The surface that this nanobody is meant to cover is mostly helical, with a short stretch of loop alongside. It belongs to the target, a UPF0033 domain-containing protein from a Candidatus Rokubacteria bacterium.

Target sequence: MPVVADKMIDCLGLFCPMPIVKTREALLRMEPGQVLEVTSDDPGSEADMKSWAARTGNELLEMQRNGAVFRFFVRKAR

Starting nanobody: QVKLEESGGGLVQAGGSLRLSCAASGSVSSIKFQGWFRQAPGKEREFVADILVIFGETYYADSVKGRFTIYRDNYKNTVYLQMNSLKPEDTAVYYCNAALWYQSESYWGQGTQVTVSS

The predicted pose of the binder on its target:
């Protein structure tokens, strides 16, 4: 099943902690269960997104990688 | 690298209170999350409470909400877990954990025993 995002944010060119900060800001304006797509080329963002999602209870549904670019699909928890 | 030292565990009667402390040293400016997990005998380690340091946001397992409070002294890089209304099922080894920015691995303390008697 393809993951469909309800909202998308572009974090290209941003470094730690900004991809996580932007993700958090976007999710604050979303409803529980909605999916946010985050694009990042920060090499540390894979580890940061995984641990942030796990520790906050948000769900990292999918991560796609094309070269240096990551696309994360994060479902907002309750 | 980060080192975590827990203290404050002990034996307490049901309904009582304890406060755990976890002091972090080393690369403390890189800490993203600092919090607590616990493991009872024969069970898997489970999440208890956490702080996302840069925002001061707190997260709790459902089983401890309303009874436990986590807070952090940022000058001392120390998190505290205030545990009130303790129940025998809270009996476990409590482990401090710190997750750092840019790292997949997290760091664990040695654990401190909490025993709640009826």
């Amino acid at each position: 099943m393809p993951v469909v995002a309800d909202k998308m944010i572009d974090c290209l060119g941003l470094f730690c902690p900004m991809p996580i900060v932007k993700t958090r800001e976007a999710l604050l304006r979303m409803e529980p269960g909605q999916v946010l797509e985050v694009t990042s080329d920060d090499p540390g963002s894979e580890a940061d997104m995984k641990s942030w999602a796990a520790r906050t209870g948000n769900e990292l549904l999918e991560m796609q990688r094309n070269g240096a670019v990551f696309r994360f699909f994060v479902r907002k928890a309750r | 690298q980060v080192k975590l030292e827990e203290s404050g565990g002990g034996l307490v009667q049901a309904g009582g209170s304890l406060r755990l402390s976890c002091a972090a040293s080393g690369s403390v400016s890189s800490i993203k999350f600092q919090g607590w997990f616990r493991q009872a005998p024969g069970k898997e380690r489970e999440f208890v409470a956490d702080i996302l340091v840069i925002f001061g946001e707190t997260y709790y397992a459902d089983s401890v909400k309303g009874r436990f409070t986590i807070y952090r002294d940022n000058y001392k890089n120390t998190v505290y877990l205030q545990m009130n209304s303790l129940k025998p099922e809270d009996t476990a080894v409590y482990y401090c954990n710190a997750a750092l920015w840019y790292q997949s691995e997290s760091y664990w303390g040695q654990g401190t025993q909490v025993t709640v008697s009826s």

Every structure and outcome here is a computational prediction, and none comes from an assay. Residues are numbered sequentially along each chain, without an antibody numbering scheme. Each round makes one swap in the incumbent, the best binder so far, and compares the result with it. The first incumbent is the starting nanobody, which has no reliable modelled position on the target.

## Round 1: position 52

What happens when the binder's CDR2 loop changes from leucine 52 to arginine? The variant is predicted to bind more weakly, and the swap is dropped. A greasy side chain becomes long and positive, but neither version docks convincingly, so contacts cannot explain the loss.

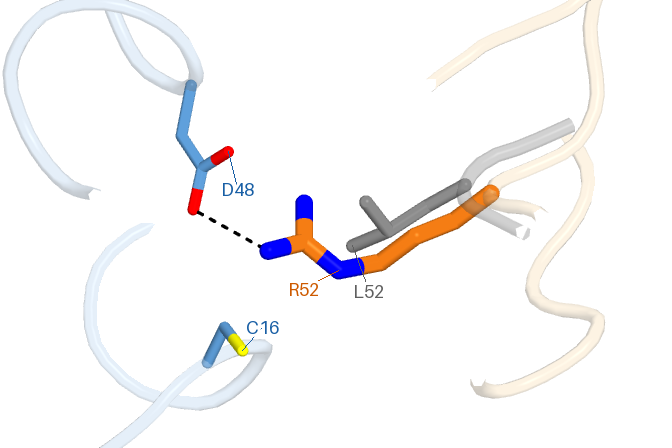
Leucine 52 to arginine near target Cys16 and Asp48, with the old binder laid onto the new pose, the old side chain gray, the new one orange and target residues blue. Throughout, dashed lines are the polar contacts of just the one model drawn; the text goes by what most predictions agree on, which may be fewer bonds.

## Round 2: position 100

How does leucine 100 to serine, in CDR3, fare? Predicted binding weakens, so Leu100 stays. Serine is smaller and more polar, but the binder's placement remains too uncertain to say why that matters.

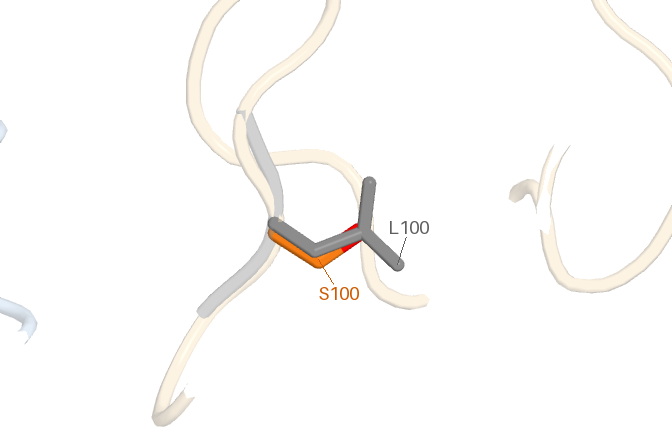
Leucine 100 to serine, with no target residue close enough to draw.

## Round 3: position 101

What comes of tryptophan 101 to lysine, next door? This design is also predicted to bind more weakly and is discarded. A broad aromatic ring gives way to a flexible, charged chain, with no dependable pose to interpret.

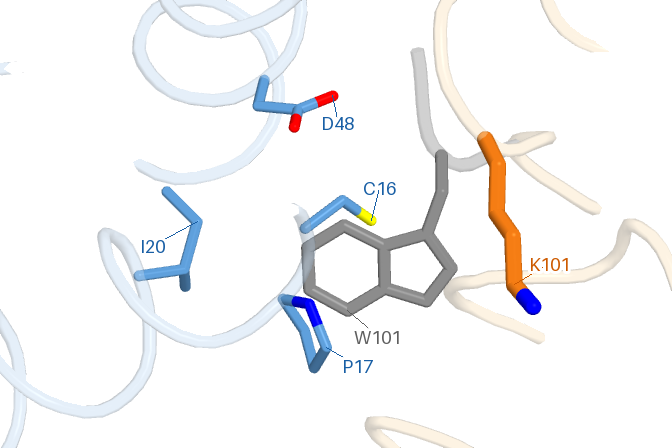
Tryptophan 101 to lysine beside target Cys16, Pro17, Ile20 and Asp48.

## Round 4: position 97

And asparagine 97 to isoleucine, at the base of CDR3? Weaker binding is predicted, and Asn97 remains. Isoleucine cannot form side-chain hydrogen bonds, though neither model is trustworthy enough to show a lost partner.

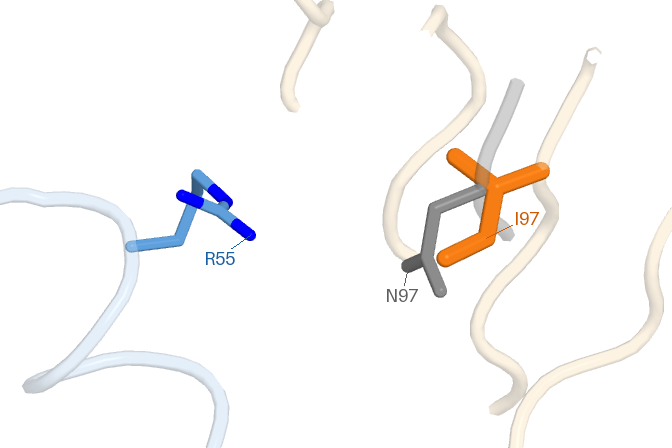
Asparagine 97 to isoleucine near target Arg55.

## Round 5: position 59

What does tyrosine 59 to leucine do in CDR2? The binder is predicted to hold more weakly, so the starting sequence stands. The ring and hydroxyl are gone, but docking is still unresolved and the cause is unclear.

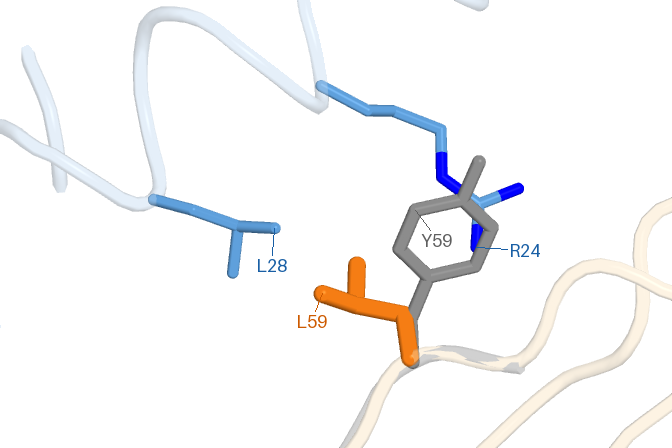
Tyrosine 59 to leucine near target Arg24 and Leu28, with the old binder laid onto the new pose.

## Round 6: position 102

How does CDR3 take tyrosine 102 to glycine? The variant is predicted to bind much more tightly and becomes the incumbent. A credible pose appears, in which the backbone of Gly102 hydrogen-bonds to the target's Asp48. Removing the bulky ring may let the loop approach closely, or glycine may allow a backbone turn that tyrosine resists.

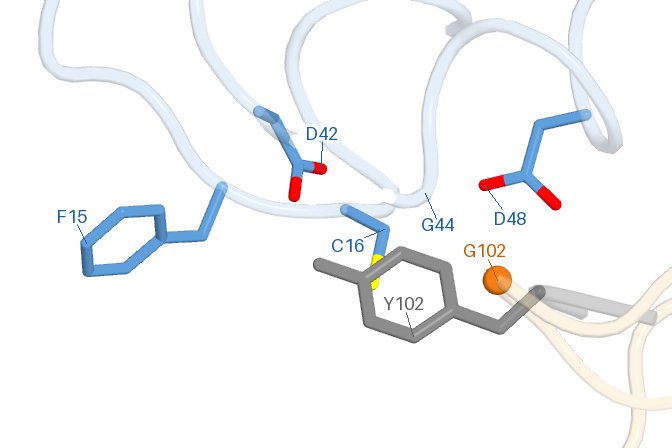
Tyrosine 102 to glycine near target Phe15, Cys16, Asp42, Gly44 and Asp48.

## Round 7: position 99

With Gly102 in place, what follows from alanine 99 to proline? It is predicted to bind much more weakly and is rejected. Neither residue touches the target consistently here, so direct contacts offer no explanation. Proline restricts the backbone and removes its amide hydrogen, which could distort CDR3.

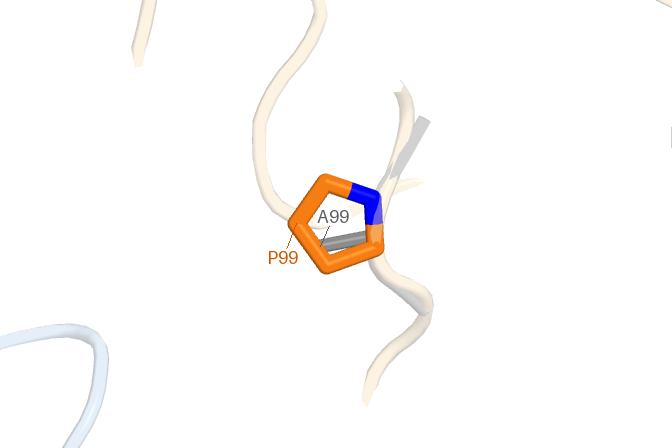
Alanine 99 to proline, with no target residue within drawing range.

## Round 8: position 32

What about lysine 32 to methionine, in CDR1? This design is predicted to bind more tightly and takes over as incumbent. Lys32 made a salt bridge with the target's Asp48 and a hydrogen bond to its Ser51. Met32 instead lies against both residues and the target's Trp52. A flexible, nonpolar chain probably suits this spot because it can cover the tryptophan without burying a charge.

Contacts also shift around the target's Arg55. It gains a hydrogen bond from the binder's Asn97 and loses packing from the binder's Phe47, Asp50 and Tyr59, so the benefit may not be purely local.

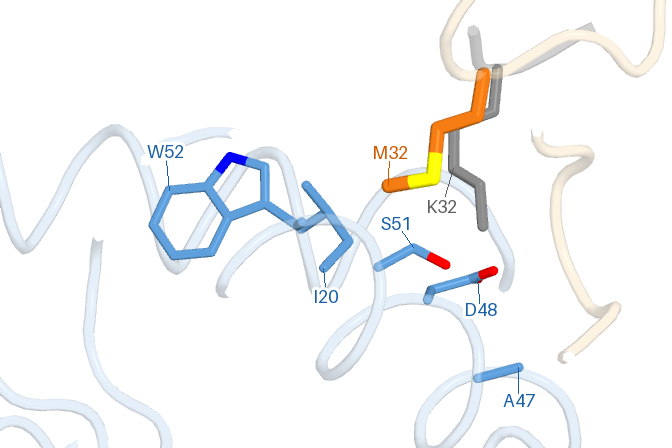
Lysine 32 to methionine among target Ile20, Ala47, Asp48, Ser51 and Trp52.

## Round 9: position 50

Where does aspartate 50 to glutamate, in CDR2, lead? To weaker predicted binding, so Asp50 is retained. Both acids form a salt bridge with the target's Arg55, and glutamate adds some packing against it. The contacts alone do not account for the loss, though the longer acid may pair in a less comfortable geometry.

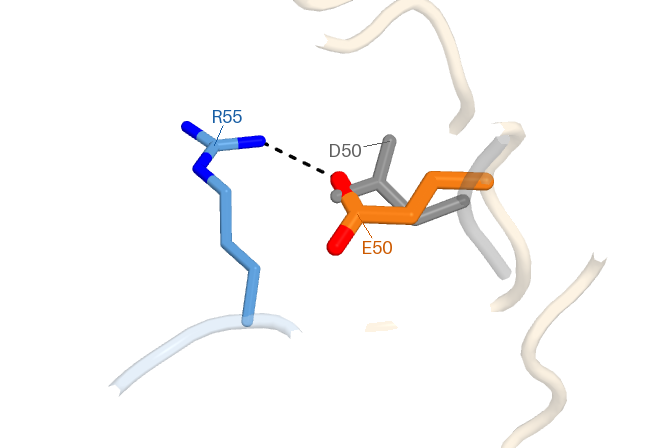
Aspartate 50 to glutamate beside target Arg55.

## Round 10: position 50

How does aspartate 50 to glutamine compare? Predicted binding is about the same, and the incumbent stays. In place of the salt bridge, Gln50 rests against the target's Arg55 and hydrogen-bonds to its side chain and backbone. Elsewhere, the binder's Ile54 meets the target's Pro17, and its Ala99 meets Arg55.

Neutral hydrogen bonds apparently can stand in for the charge pair. Glutamine is as long as glutamate, so length alone cannot explain the previous round.

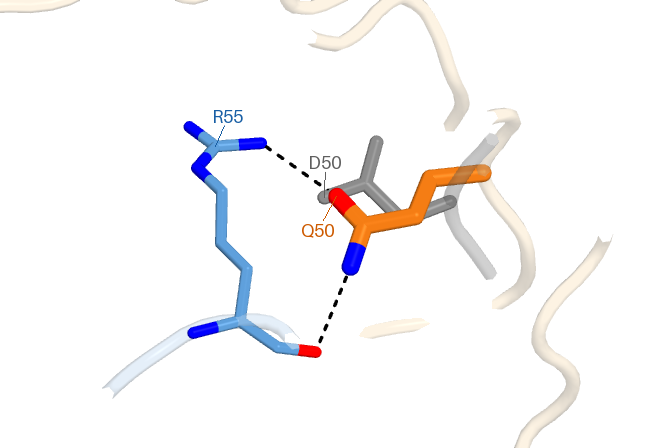
Aspartate 50 to glutamine beside target Arg55.

## Round 11: position 59

What is the effect of tyrosine 59 to valine? The prediction is essentially unchanged, and the swap is not adopted. Tyr59 leans on the target's Thr56, whereas Val59 only grazes its Arg55. The binder's Ile54 and Ala99 pick up the same contacts as in round 10. Either those compensate or the ring contributes little.

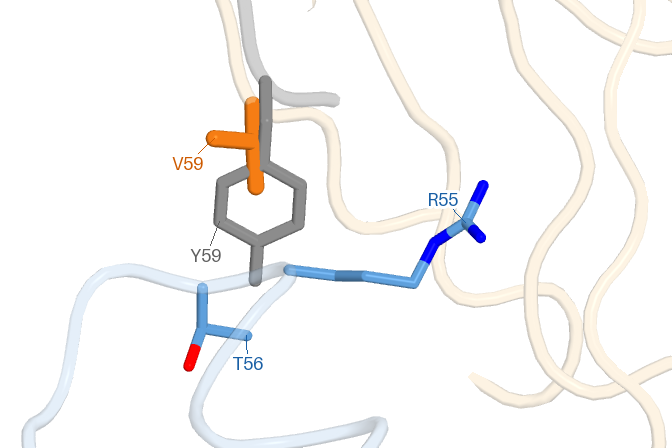
Tyrosine 59 to valine near target Arg55 and Thr56.

## Round 12: position 100

What does leucine 100 to arginine bring? No real change in predicted binding, so the incumbent keeps Leu100. Each side chain just brushes the target's Asp48, and arginine forms no salt bridge with it. An opposite charge nearby seems to offer little unless the two actually pair.

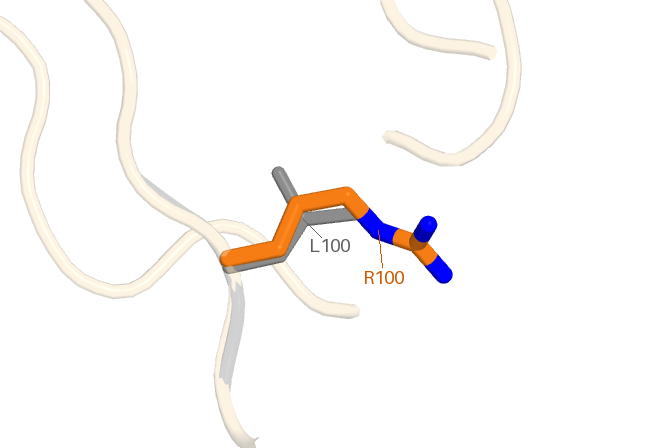
Leucine 100 to arginine, with no target residue near enough to show.

## Round 13: position 57

How does the binder respond to glutamate 57 to arginine, in CDR2? It is predicted to bind much more weakly, and Glu57 stays. The glutamate forms a salt bridge with the target's Arg24, while Arg57 finds no lasting partner. Attraction has probably turned into repulsion, and a new contact between the binder's Ala99 and the target's Arg55 does not make up for it.

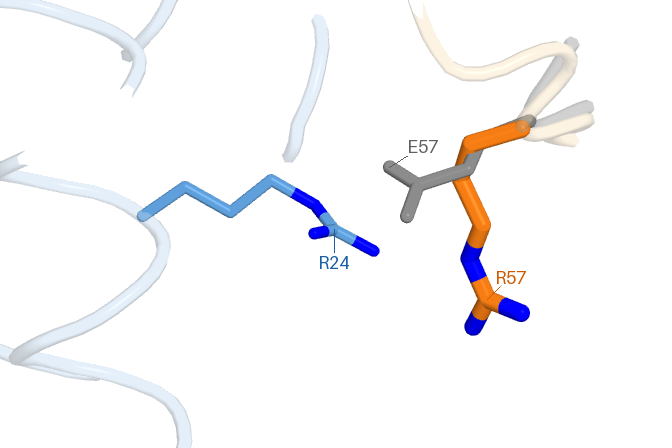
Glutamate 57 to arginine near target Arg24.

## Round 14: position 105

What about glutamate 105 to aspartate, in CDR3? The two designs are predicted to bind about equally, and the incumbent remains. Neither acid keeps in touch with the target, so shortening the side chain plausibly leaves the interface undisturbed.

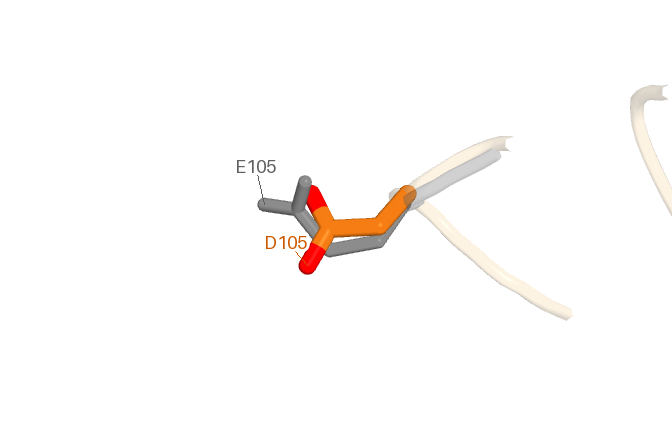
Glutamate 105 to aspartate, with no target residue close enough to appear.

## Round 15: position 59

How does tyrosine 59 to arginine turn out? Weaker binding is predicted, and the swap is set aside. Arg59 trades the contact with the target's Thr56 for packing against its Arg55 and a hydrogen bond to that residue's backbone. The binder's Ile54 also reaches the target's Pro17. Since valine was tolerated, the likelier problem is placing a positive charge beside Arg55.

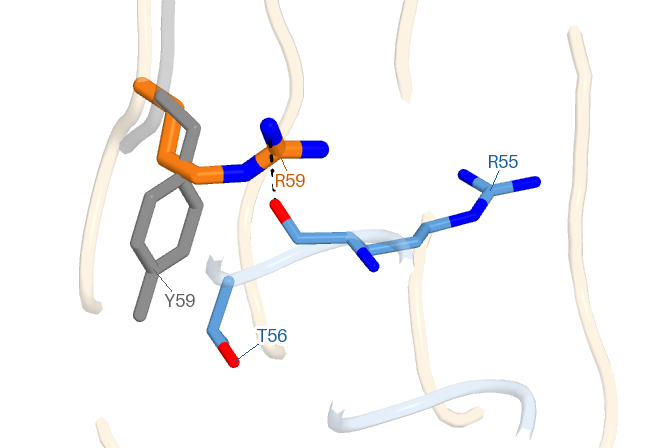
Tyrosine 59 to arginine near target Arg55 and Thr56.

## Round 16: position 52

What results from leucine 52 to phenylalanine? The variant is predicted to bind more tightly and becomes the incumbent. The binder's Leu52 hardly reached the target's Trp52, but Phe52 sits against it. The larger, flat ring probably fills that gap better. The binder's Ile54 also gains the target's Pro17, though that contact has already appeared without any improvement.

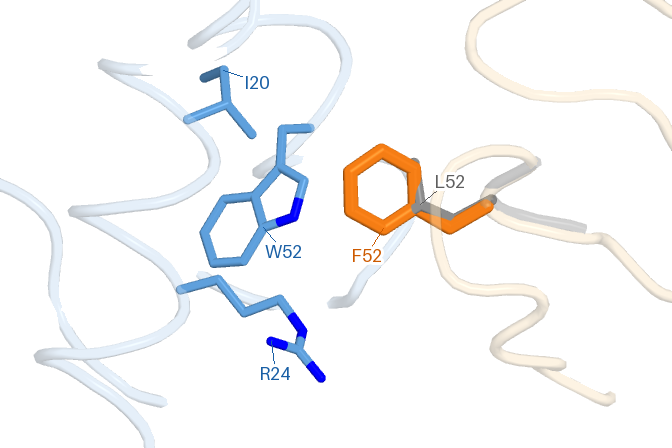
Leucine 52 to phenylalanine among target Ile20, Arg24 and Trp52.

## Round 17: position 55

What happens with phenylalanine 55 to glutamine, also in CDR2? The binder is predicted to hold more weakly, so Phe55 is kept. Its ring covers the target's Val21 and Arg24. Gln55 still lies along Arg24 and adds a hydrogen bond to it, but loses Val21. That nonpolar coverage seems worth more than the new bond.

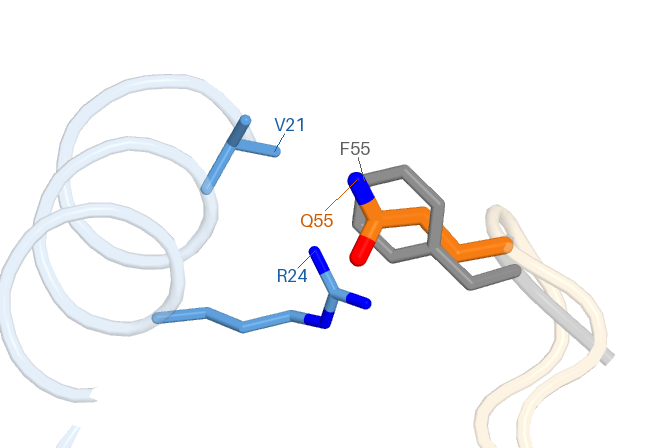
Phenylalanine 55 to glutamine beside target Val21 and Arg24.

## Round 18: position 57

And glutamate 57 to tyrosine? Predicted binding is weaker, and the incumbent stands. Both side chains lie against the target's Arg24, but tyrosine replaces the salt bridge with a hydrogen bond, and the binder's Phe55 loses its contact with Arg24. Together with round 13, this suggests that the negative charge matters here.

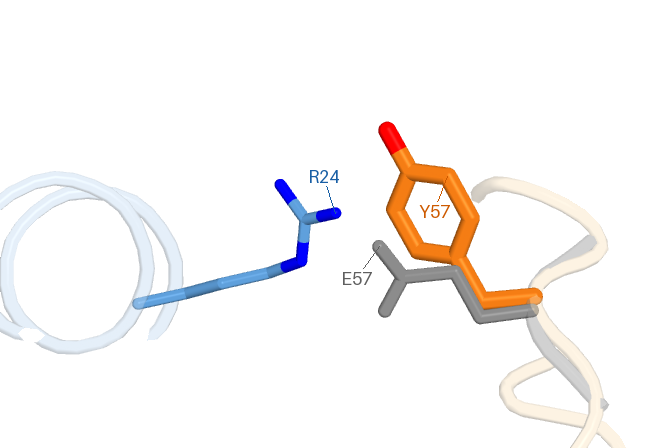
Glutamate 57 to tyrosine beside target Arg24.

## What this target wants

The best design comes from round 16 and carries three swaps: tyrosine 102 to glycine, lysine 32 to methionine and leucine 52 to phenylalanine. It is predicted to bind much more tightly than the starting nanobody, and its interface is modelled with confidence.

Final nanobody: QVKLEESGGGLVQAGGSLRLSCAASGSVSSIMFQGWFRQAPGKEREFVADIFVIFGETYYADSVKGRFTIYRDNYKNTVYLQMNSLKPEDTAVYYCNAALWGQSESYWGQGTQVTVSS

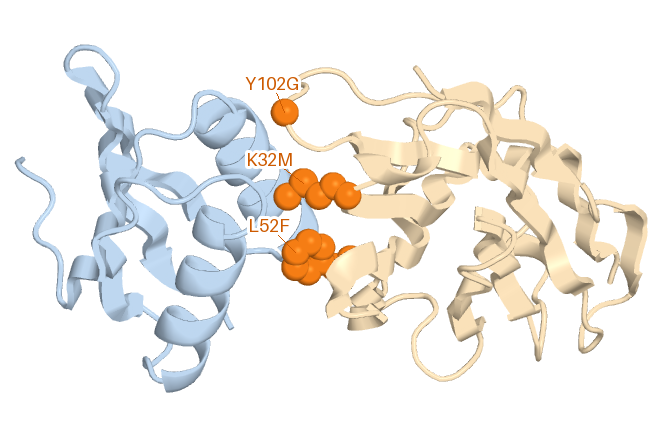
The final complex, with the target pale blue, the binder pale orange and the side chains that differ from the start as orange spheres.

The predictions favor nonpolar side chains around the target's Trp52, which the binder's Met32, Phe33 and Phe52 all cover. Met32 also reaches the target's Ile20 and Asp48. Nearby, the binder's Trp101 spreads across Cys16, Pro17, Ile20 and Asp48, its Ile54 rests on Pro17, and its Phe55 covers Val21 and Arg24. At binder position 102, glycine is strongly favored over tyrosine, with its backbone bonding to the target's Asp48.

The target's arginines call for suitable partners. Its Arg24 favors an acid at binder position 57. Its Arg55 accepts aspartate or glutamine at position 50, with further contacts from the binder's Phe33, Asn97 and Ala99. Binder positions 59, 100 and 105 have some latitude, tolerating valine, arginine and aspartate respectively.

The predictions disfavor arginine at binder positions 57 and 59, where it faces the target's own arginines, along with proline at 99 and glutamate at 50. They also argue against giving up the ring at 55 or the charge at 57 in exchange for a hydrogen bond.